Biochemist: The target is a BON domain-containing protein from Paraburkholderia: MASAAASAAVAPPLERKNWFNDPFFALSHTLPGCPLPLGPLMTRAQMEDDAHYRVERGTTCWLAHKCTKPNSYMYDQPIAEAIRAHFADSRQFDGTSLWITVQRRFVYAEGCAPASFDRQALRQQLEAIPDVEQVFIRVGTGVSAPAPYKTLAAPDRPTGADDAQ

The starting nanobody is: QVQLVESGGGSVQAGGSLRLSCAASGSTSGIVLMGWYRQAPGKQRELVAAIQSDGSTNYADFVKGRFTISRDNAKNTVYLQMNSLKPEDTAVYYCKALKLLGPGGETLLEYWGQGTQVTVSS

This is the structural model for those sequences.
């Protein structure tokens, strides 16, 4: 009567999902070997920590009638659409692999680009998109390790104090 | 749903070599990355090497050309060739597989093997 307990020593898989459908998309993916970013994927525990902030309707600007949406996360899809429109015909990303995540009016640009890539121009263009609160440029030079962003391979790597919570 | 079985660990003297293997079985379609991670006592698990489904690889800085990850797609197996081993490489080595599910790849499942001990004596 051997139980299945010996085979149950294998832990169930850890799951990460884009629970809140935060915008995540590539501007380019033409630089081979660039590690894929973790983006908005999060564990259930992270989702549970986040969930009450996502449903709150008490943002300071909304309560003061100074903005049109009740919380900062509701701006993210329009911001993402504006970013896509702004760069629709751009060739500035040739030879790069770059991804955008938008959360709570913060824009994260993550990936790999050559040293010649103008990171300041990208920051300025993203900062000019309506309703963007802050821009984080986490773009490594070439594909050398370590990536300056959380990746699928290394989802727990520190990215500094700038993480949007 | 995905099972990972590591082999090839053991004891070796500094300067020696080991070859780790990780065989994946079960529902393996949708695996986008396989890799090796290690954990020494009292330390956090850290990336050693990973290989993506397109064949591209990346390595932790401490590898410094000493280790090579490779894949045999016919056998759903990844390998880690470890050369010039140092006592600092002593750890349990774990295989990981990442599988994408859902329309547009919204769900990532992370599977781990049980680990294999590597001990490097001076």

How does it sit?

Structural biologist: Numbering sequentially along each chain, the binder's CDR3 runs beside a target strand, with Glu106, Leu108 and Glu110 making backbone hydrogen bonds to the target's Asn18, Arg16 and Leu14. The binder's Leu33, Tyr37 and Leu47 gather around target Ala153, while CDR2 reaches target Gly33. All structures and binding effects here are computed and would need confirming by experiment.

Biochemist: In CDR3, Glu106 bonds to target Asn18, and Leu108 lies against target Leu41. Tighter or looser binding after E106G with L108V?

Structural biologist: Neither, really, in the prediction, so the starting design stays. Both backbone bonds survive, and valine still reaches Leu41, suggesting that a smaller hydrophobic residue can serve.

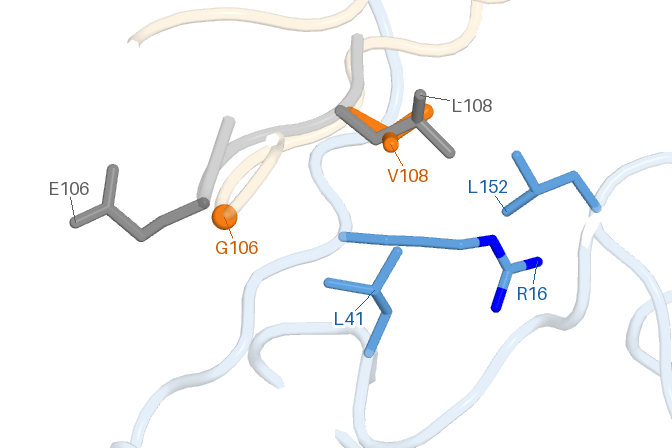
E106G and L108V near target Arg16, Leu41 and Leu152, with old side chains gray, new ones orange and target residues blue. Only one of the repeated predictions is pictured each time, with dashes for its possible hydrogen bonds; a bond that most other predictions lack is treated as absent in the text.

Biochemist: Leu33 in CDR1 rests against target Ala153. Tell me if L33E compromises binding.

Structural biologist: Yes, predicted binding is badly compromised. Glutamate still meets Ala153, but a methyl group probably offers nothing to offset stripping water from a carboxylate.

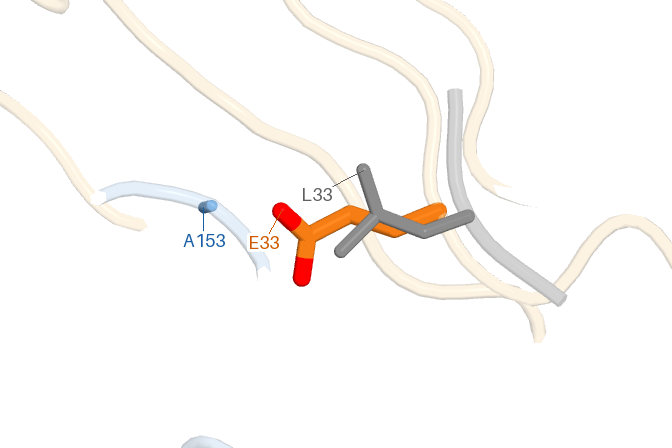
L33E beside target Ala153.

Biochemist: Leu109 in CDR3 contacts target Glu15. Is binding impaired by L109F?

Structural biologist: Yes, it's predicted to be impaired. Phenylalanine keeps that contact, so the cause is unclear; a rigid ring may fit less comfortably along the strand.

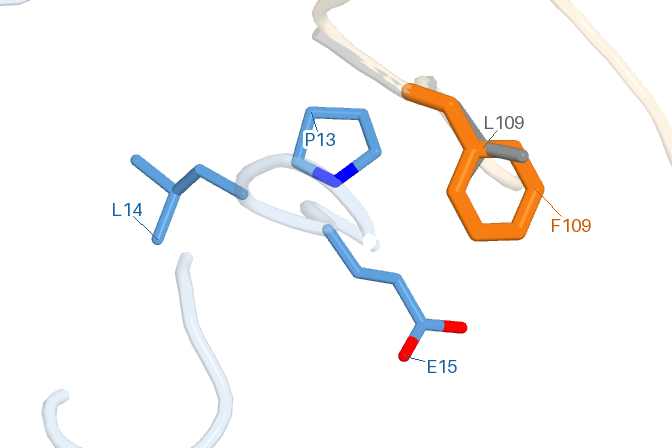
L109F with target Pro13, Leu14 and Glu15.

Biochemist: Back to Glu106 and its backbone bond to target Asn18. Hypothetically, would E106K make this binder worse or better?

Structural biologist: Neither, as modelled. Lysine loses that bond and only grazes the target's Arg16, Lys17, Asn18, Asn21 and Leu41. Since charge reversal is tolerated, the glutamate's charge probably contributes little.

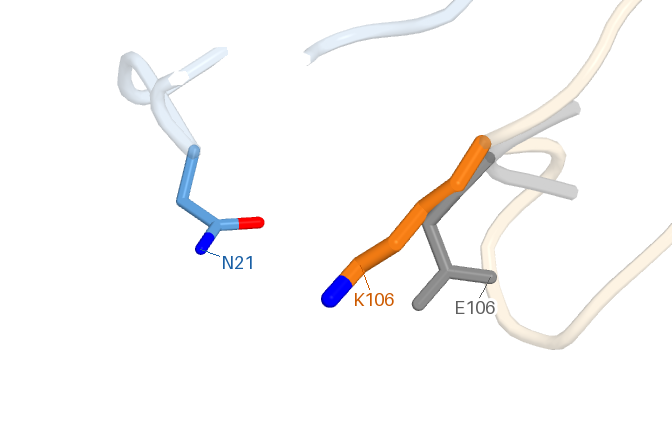
E106K near target Asn21.

Biochemist: Glu106 and Leu108 both pair with the target's backbone, and the leucine also meets target Leu41. Does E106A with L108Q do anything to binding at all?

Structural biologist: Yes, it greatly weakens predicted binding, and the binder has no reliable placement from which to read contacts. I suspect the polar glutamine beside Leu41, but the two mutations can't be separated.

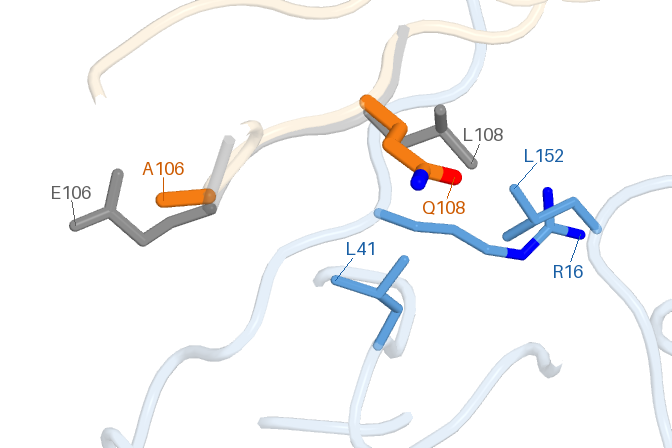
E106A and L108Q with target Arg16, Leu41 and Leu152.

Biochemist: E106N puts an amide at that position facing target Asn18. Would you keep the variant or drop it?

Structural biologist: Keep it; predicted binding improves, making this the best design so far. The backbone bond stays, and the binder's Leu108 now reaches target Leu152. Asparagine may favor a loop shape that seats Leu108 better.

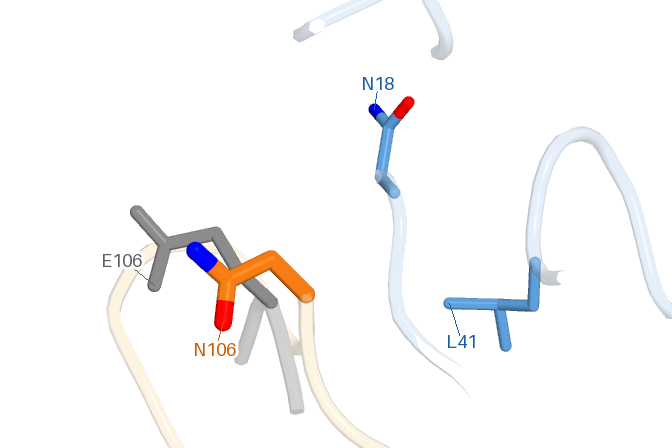
E106N with target Asn18 and Leu41.

Biochemist: With Asn106 in place, Leu33 still touches target Ala153. Tighter or looser after L33E on this background?

Structural biologist: Looser, by the prediction. Glutamate hardly reaches Ala153, although the binder's Lys96 gains a hydrogen bond to that residue's backbone. In CDR2, Gln52 loses a bond to target Leu36, and Ser56 leaves target Gly33. Again, charge seems unwelcome here.

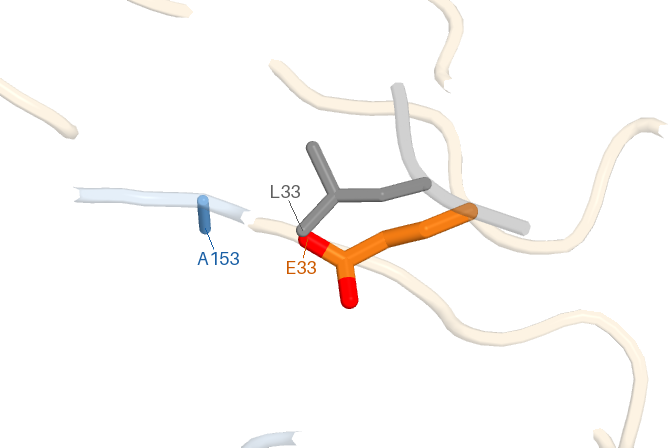
L33E near target Ala153.

Biochemist: Ser56 in CDR2 sits against target Gly33. Tell me if S56R compromises binding.

Structural biologist: Yes, severely, in the model. Arginine touches target Pro32 as well as Gly33, but the binder's Gln52 loses its bond to target Leu36. A long, positively charged side chain may be hard to accommodate against this loop.

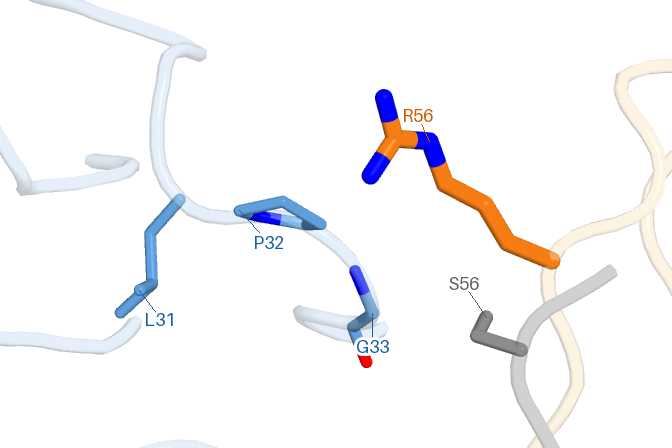
S56R with target Leu31, Pro32 and Gly33.

Biochemist: L33F keeps the binder's contact with target Ala153 hydrophobic, but adds a ring. Is binding impaired?

Structural biologist: Yes, computed binding is impaired. The ring meets Ala153 and the binder's Lys96 bonds to that backbone, but Gln52 and Ser56 lose their holds on target Leu36 and Gly33. Hydrophobicity alone apparently can't reproduce leucine's fit.

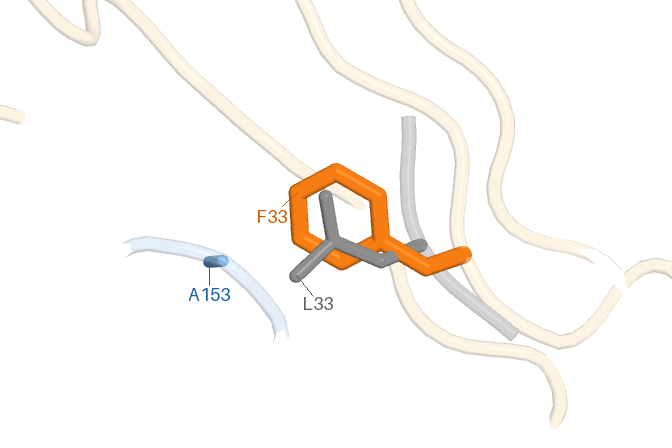
L33F beside target Ala153.

Biochemist: Glu110 in CDR3 lies against target Leu14, pairs with its backbone and forms a salt bridge to target Arg16. Would E110D make the binder worse or better?

Structural biologist: Neither, in the prediction. Aspartate keeps all of that, so either acid seems to suffice. Elsewhere, the binder's Ser56 gains a bond to target Gly33, while Leu108 loses target Leu152.

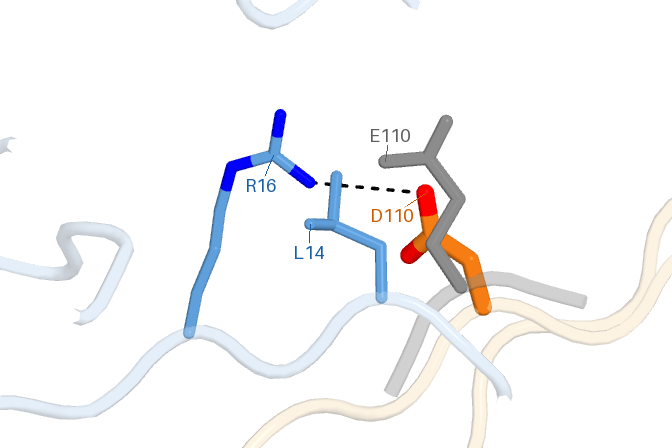
E110D with target Leu14 and Arg16.

Biochemist: The binder's Leu33 and Ser56 touch target Ala153 and Gly33, respectively. Does L33Y with S56M do anything to binding?

Structural biologist: Not really; it's predicted to be neutral, so we stay with E106N alone. Both contacts persist. The binder's Lys96 and Leu98 gain contacts with target Ala153, and Leu100 with target Leu152. Meanwhile its Tyr37 and Gln52 lose hydrogen bonds, and Leu108 leaves target Leu41. Gains may offset losses, but neither mutation can be judged separately.

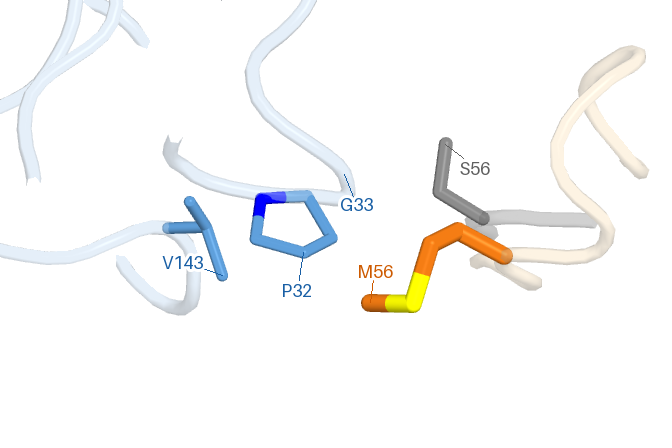
S56M with target Pro32, Gly33 and Val143.

Biochemist: In CDR3, Gly104 has no stable target contact and Gly105 just brushes target Leu41. Would you keep or drop G104F with G105W?

Structural biologist: Keep it; modelled binding improves, and this becomes the best design so far. Both rings meet target Phe24. Trp105 also lies against target Leu36 and Leu41 and hydrogen-bonds to the backbone of target Pro37, though the binder's Leu108 loses target Leu152. The pair probably buries hydrophobic surface that the glycines left uncovered, and they share the credit.

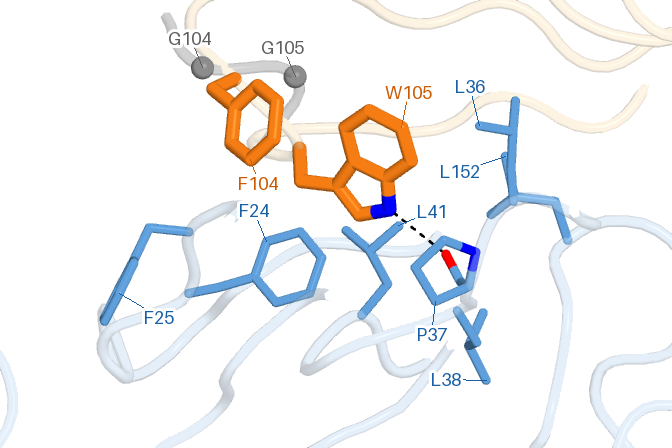
G104F and G105W with target Phe24, Phe25, Leu36, Pro37, Leu38, Leu41 and Leu152.

Biochemist: Leu98 in CDR3 leans on target Leu152. Tighter or looser after L98N?

Structural biologist: Tighter, as computed, so L98N joins the best design so far. Asparagine scarcely touches Leu152, but the binder's Lys96 now bonds to that residue's backbone, and Leu108 regains contact with it. The smaller residue may let its neighbors settle closer.

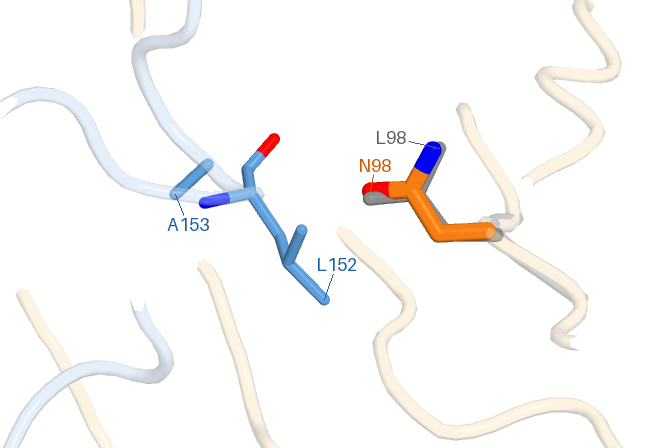
L98N with target Leu152 and Ala153.

Biochemist: Asn58 in CDR2 makes no lasting target contact. Tell me if N58S compromises binding.

Structural biologist: No, predicted binding is intact, without improving. Serine makes no lasting contact either, which probably explains the indifference.

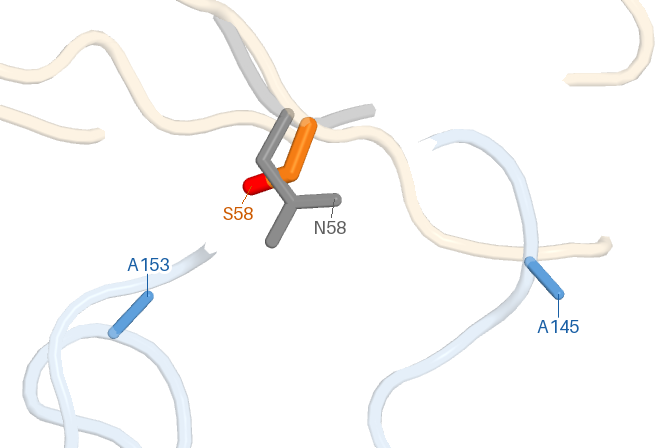
N58S near target Ala145 and Ala153.

Biochemist: The binder's Leu108 now nestles among target Arg16, Leu41 and Leu152. Is binding impaired by L108Y?

Structural biologist: Yes, heavily, in the prediction. Tyrosine keeps the backbone bond and both leucine contacts, and the binder's Asp54 gains a bond to target Gly33. But Phe104 leaves target Phe24 and Phe25, and Trp105 loses its bond to target Pro37. The larger ring probably crowds its aromatic neighbors out of position.

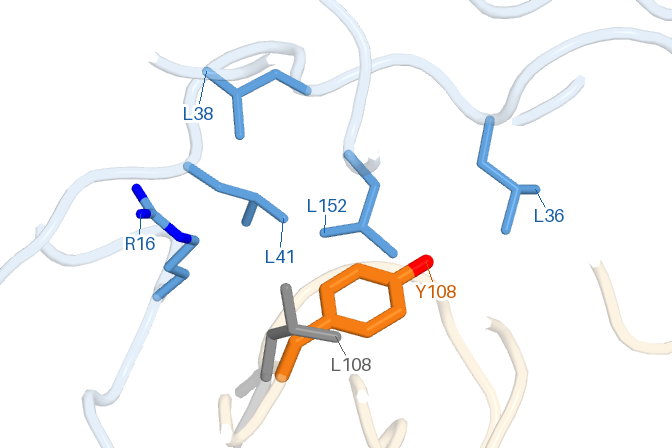
L108Y with target Arg16, Leu36, Leu38, Leu41 and Leu152.

Biochemist: Ser56 still rests on target Gly33. Hypothetically, would S56G make the binder worse or better?

Structural biologist: Neither, as modelled. Glycine only skims Gly33, but the binder's Asp54 bonds to that backbone and Gln52 meets target Pro35, perhaps compensating.

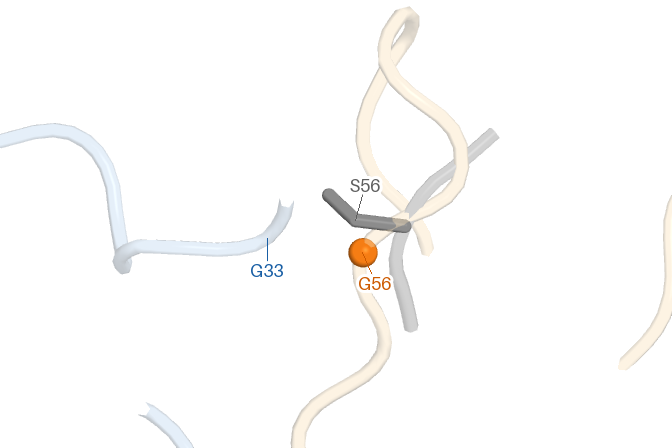
S56G beside target Gly33.

Biochemist: And does S56D, an acid at that same contact with target Gly33, do anything to binding?

Structural biologist: Not really; the prediction is neutral, so serine stays. Aspartate touches target Pro32 and Gly33 and bonds to the latter's backbone. However, the binder's Gln52 loses a bond to target Cys34, and Phe104 leaves target Phe25. It looks like an even trade.

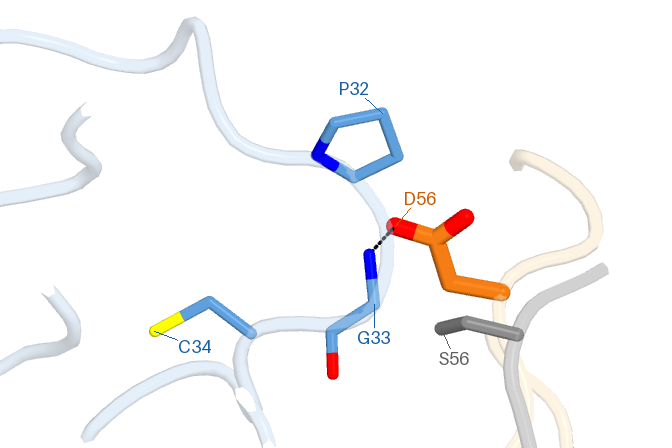
S56D with target Pro32, Gly33 and Cys34.

Biochemist: In CDR3, Lys96 bonds to the backbone of target Leu152, and Leu109 touches target Glu15. Would you keep or drop K96Y with L109I?

Structural biologist: Drop it; predicted binding suffers greatly. Tyr96 keeps the bond, while Ile109 shifts to target Pro13. The binder's Ser56 and Asn98 gain hydrogen bonds, but Gln52 loses its bond to target Cys34, and Phe104 leaves both target phenylalanines. CDR3 may be displaced, though either mutation could be responsible.

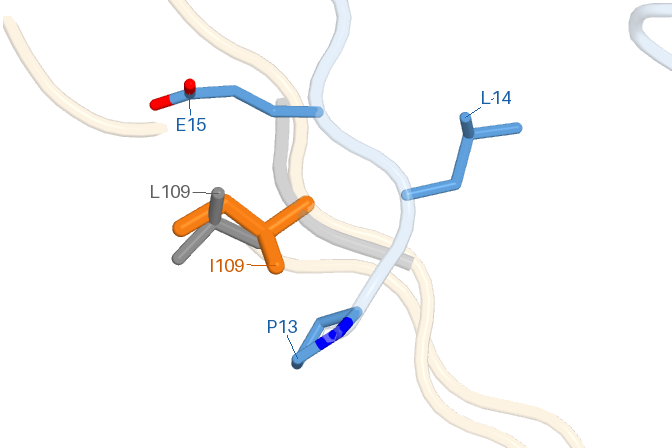
L109I with target Pro13, Leu14 and Glu15.

Biochemist: Which design comes out best overall?

Structural biologist: The one carrying L98N, G104F, G105W and E106N, which is predicted to bind far better than the start, with a confidently modelled interface: QVQLVESGGGSVQAGGSLRLSCAASGSTSGIVLMGWYRQAPGKQRELVAAIQSDGSTNYADFVKGRFTISRDNAKNTVYLQMNSLKPEDTAVYYCKANKLLGPFWNTLLEYWGQGTQVTVSS

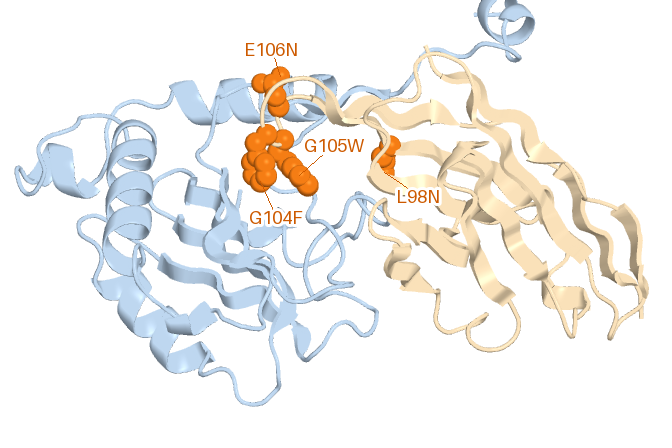
The final complex, with the target pale blue, the binder pale orange and side chains that differ from the start as orange spheres.

Biochemist: So what does this target want from a binder?

Structural biologist: The predictions favor a CDR3 that pairs its backbone with the target from Leu14 to Asn18, with asparagine at binder position 106 and an acid at 110 facing target Arg16. They favor aromatics at 104 and 105, taken together, over the hydrophobic patch of target Phe24, Phe25, Leu36 and Leu41. Beside them, 108 suits a moderately sized aliphatic residue such as leucine.

Around target Leu152 and Ala153, they favor the binder's Leu33, Tyr37, Leu47 and Lys96, with asparagine rather than leucine at 98. In CDR2, Gln52 holds the backbone of target Cys34 and Leu36, while 56 accepts serine, glycine or aspartate.

They argue against glutamate or phenylalanine at 33, arginine at 56, tyrosine at 108, phenylalanine at 109, and the pairs E106A with L108Q and K96Y with L109I. Several of these keep their own contacts while neighbors lose theirs, so judge each side chain by how the whole interface settles around it.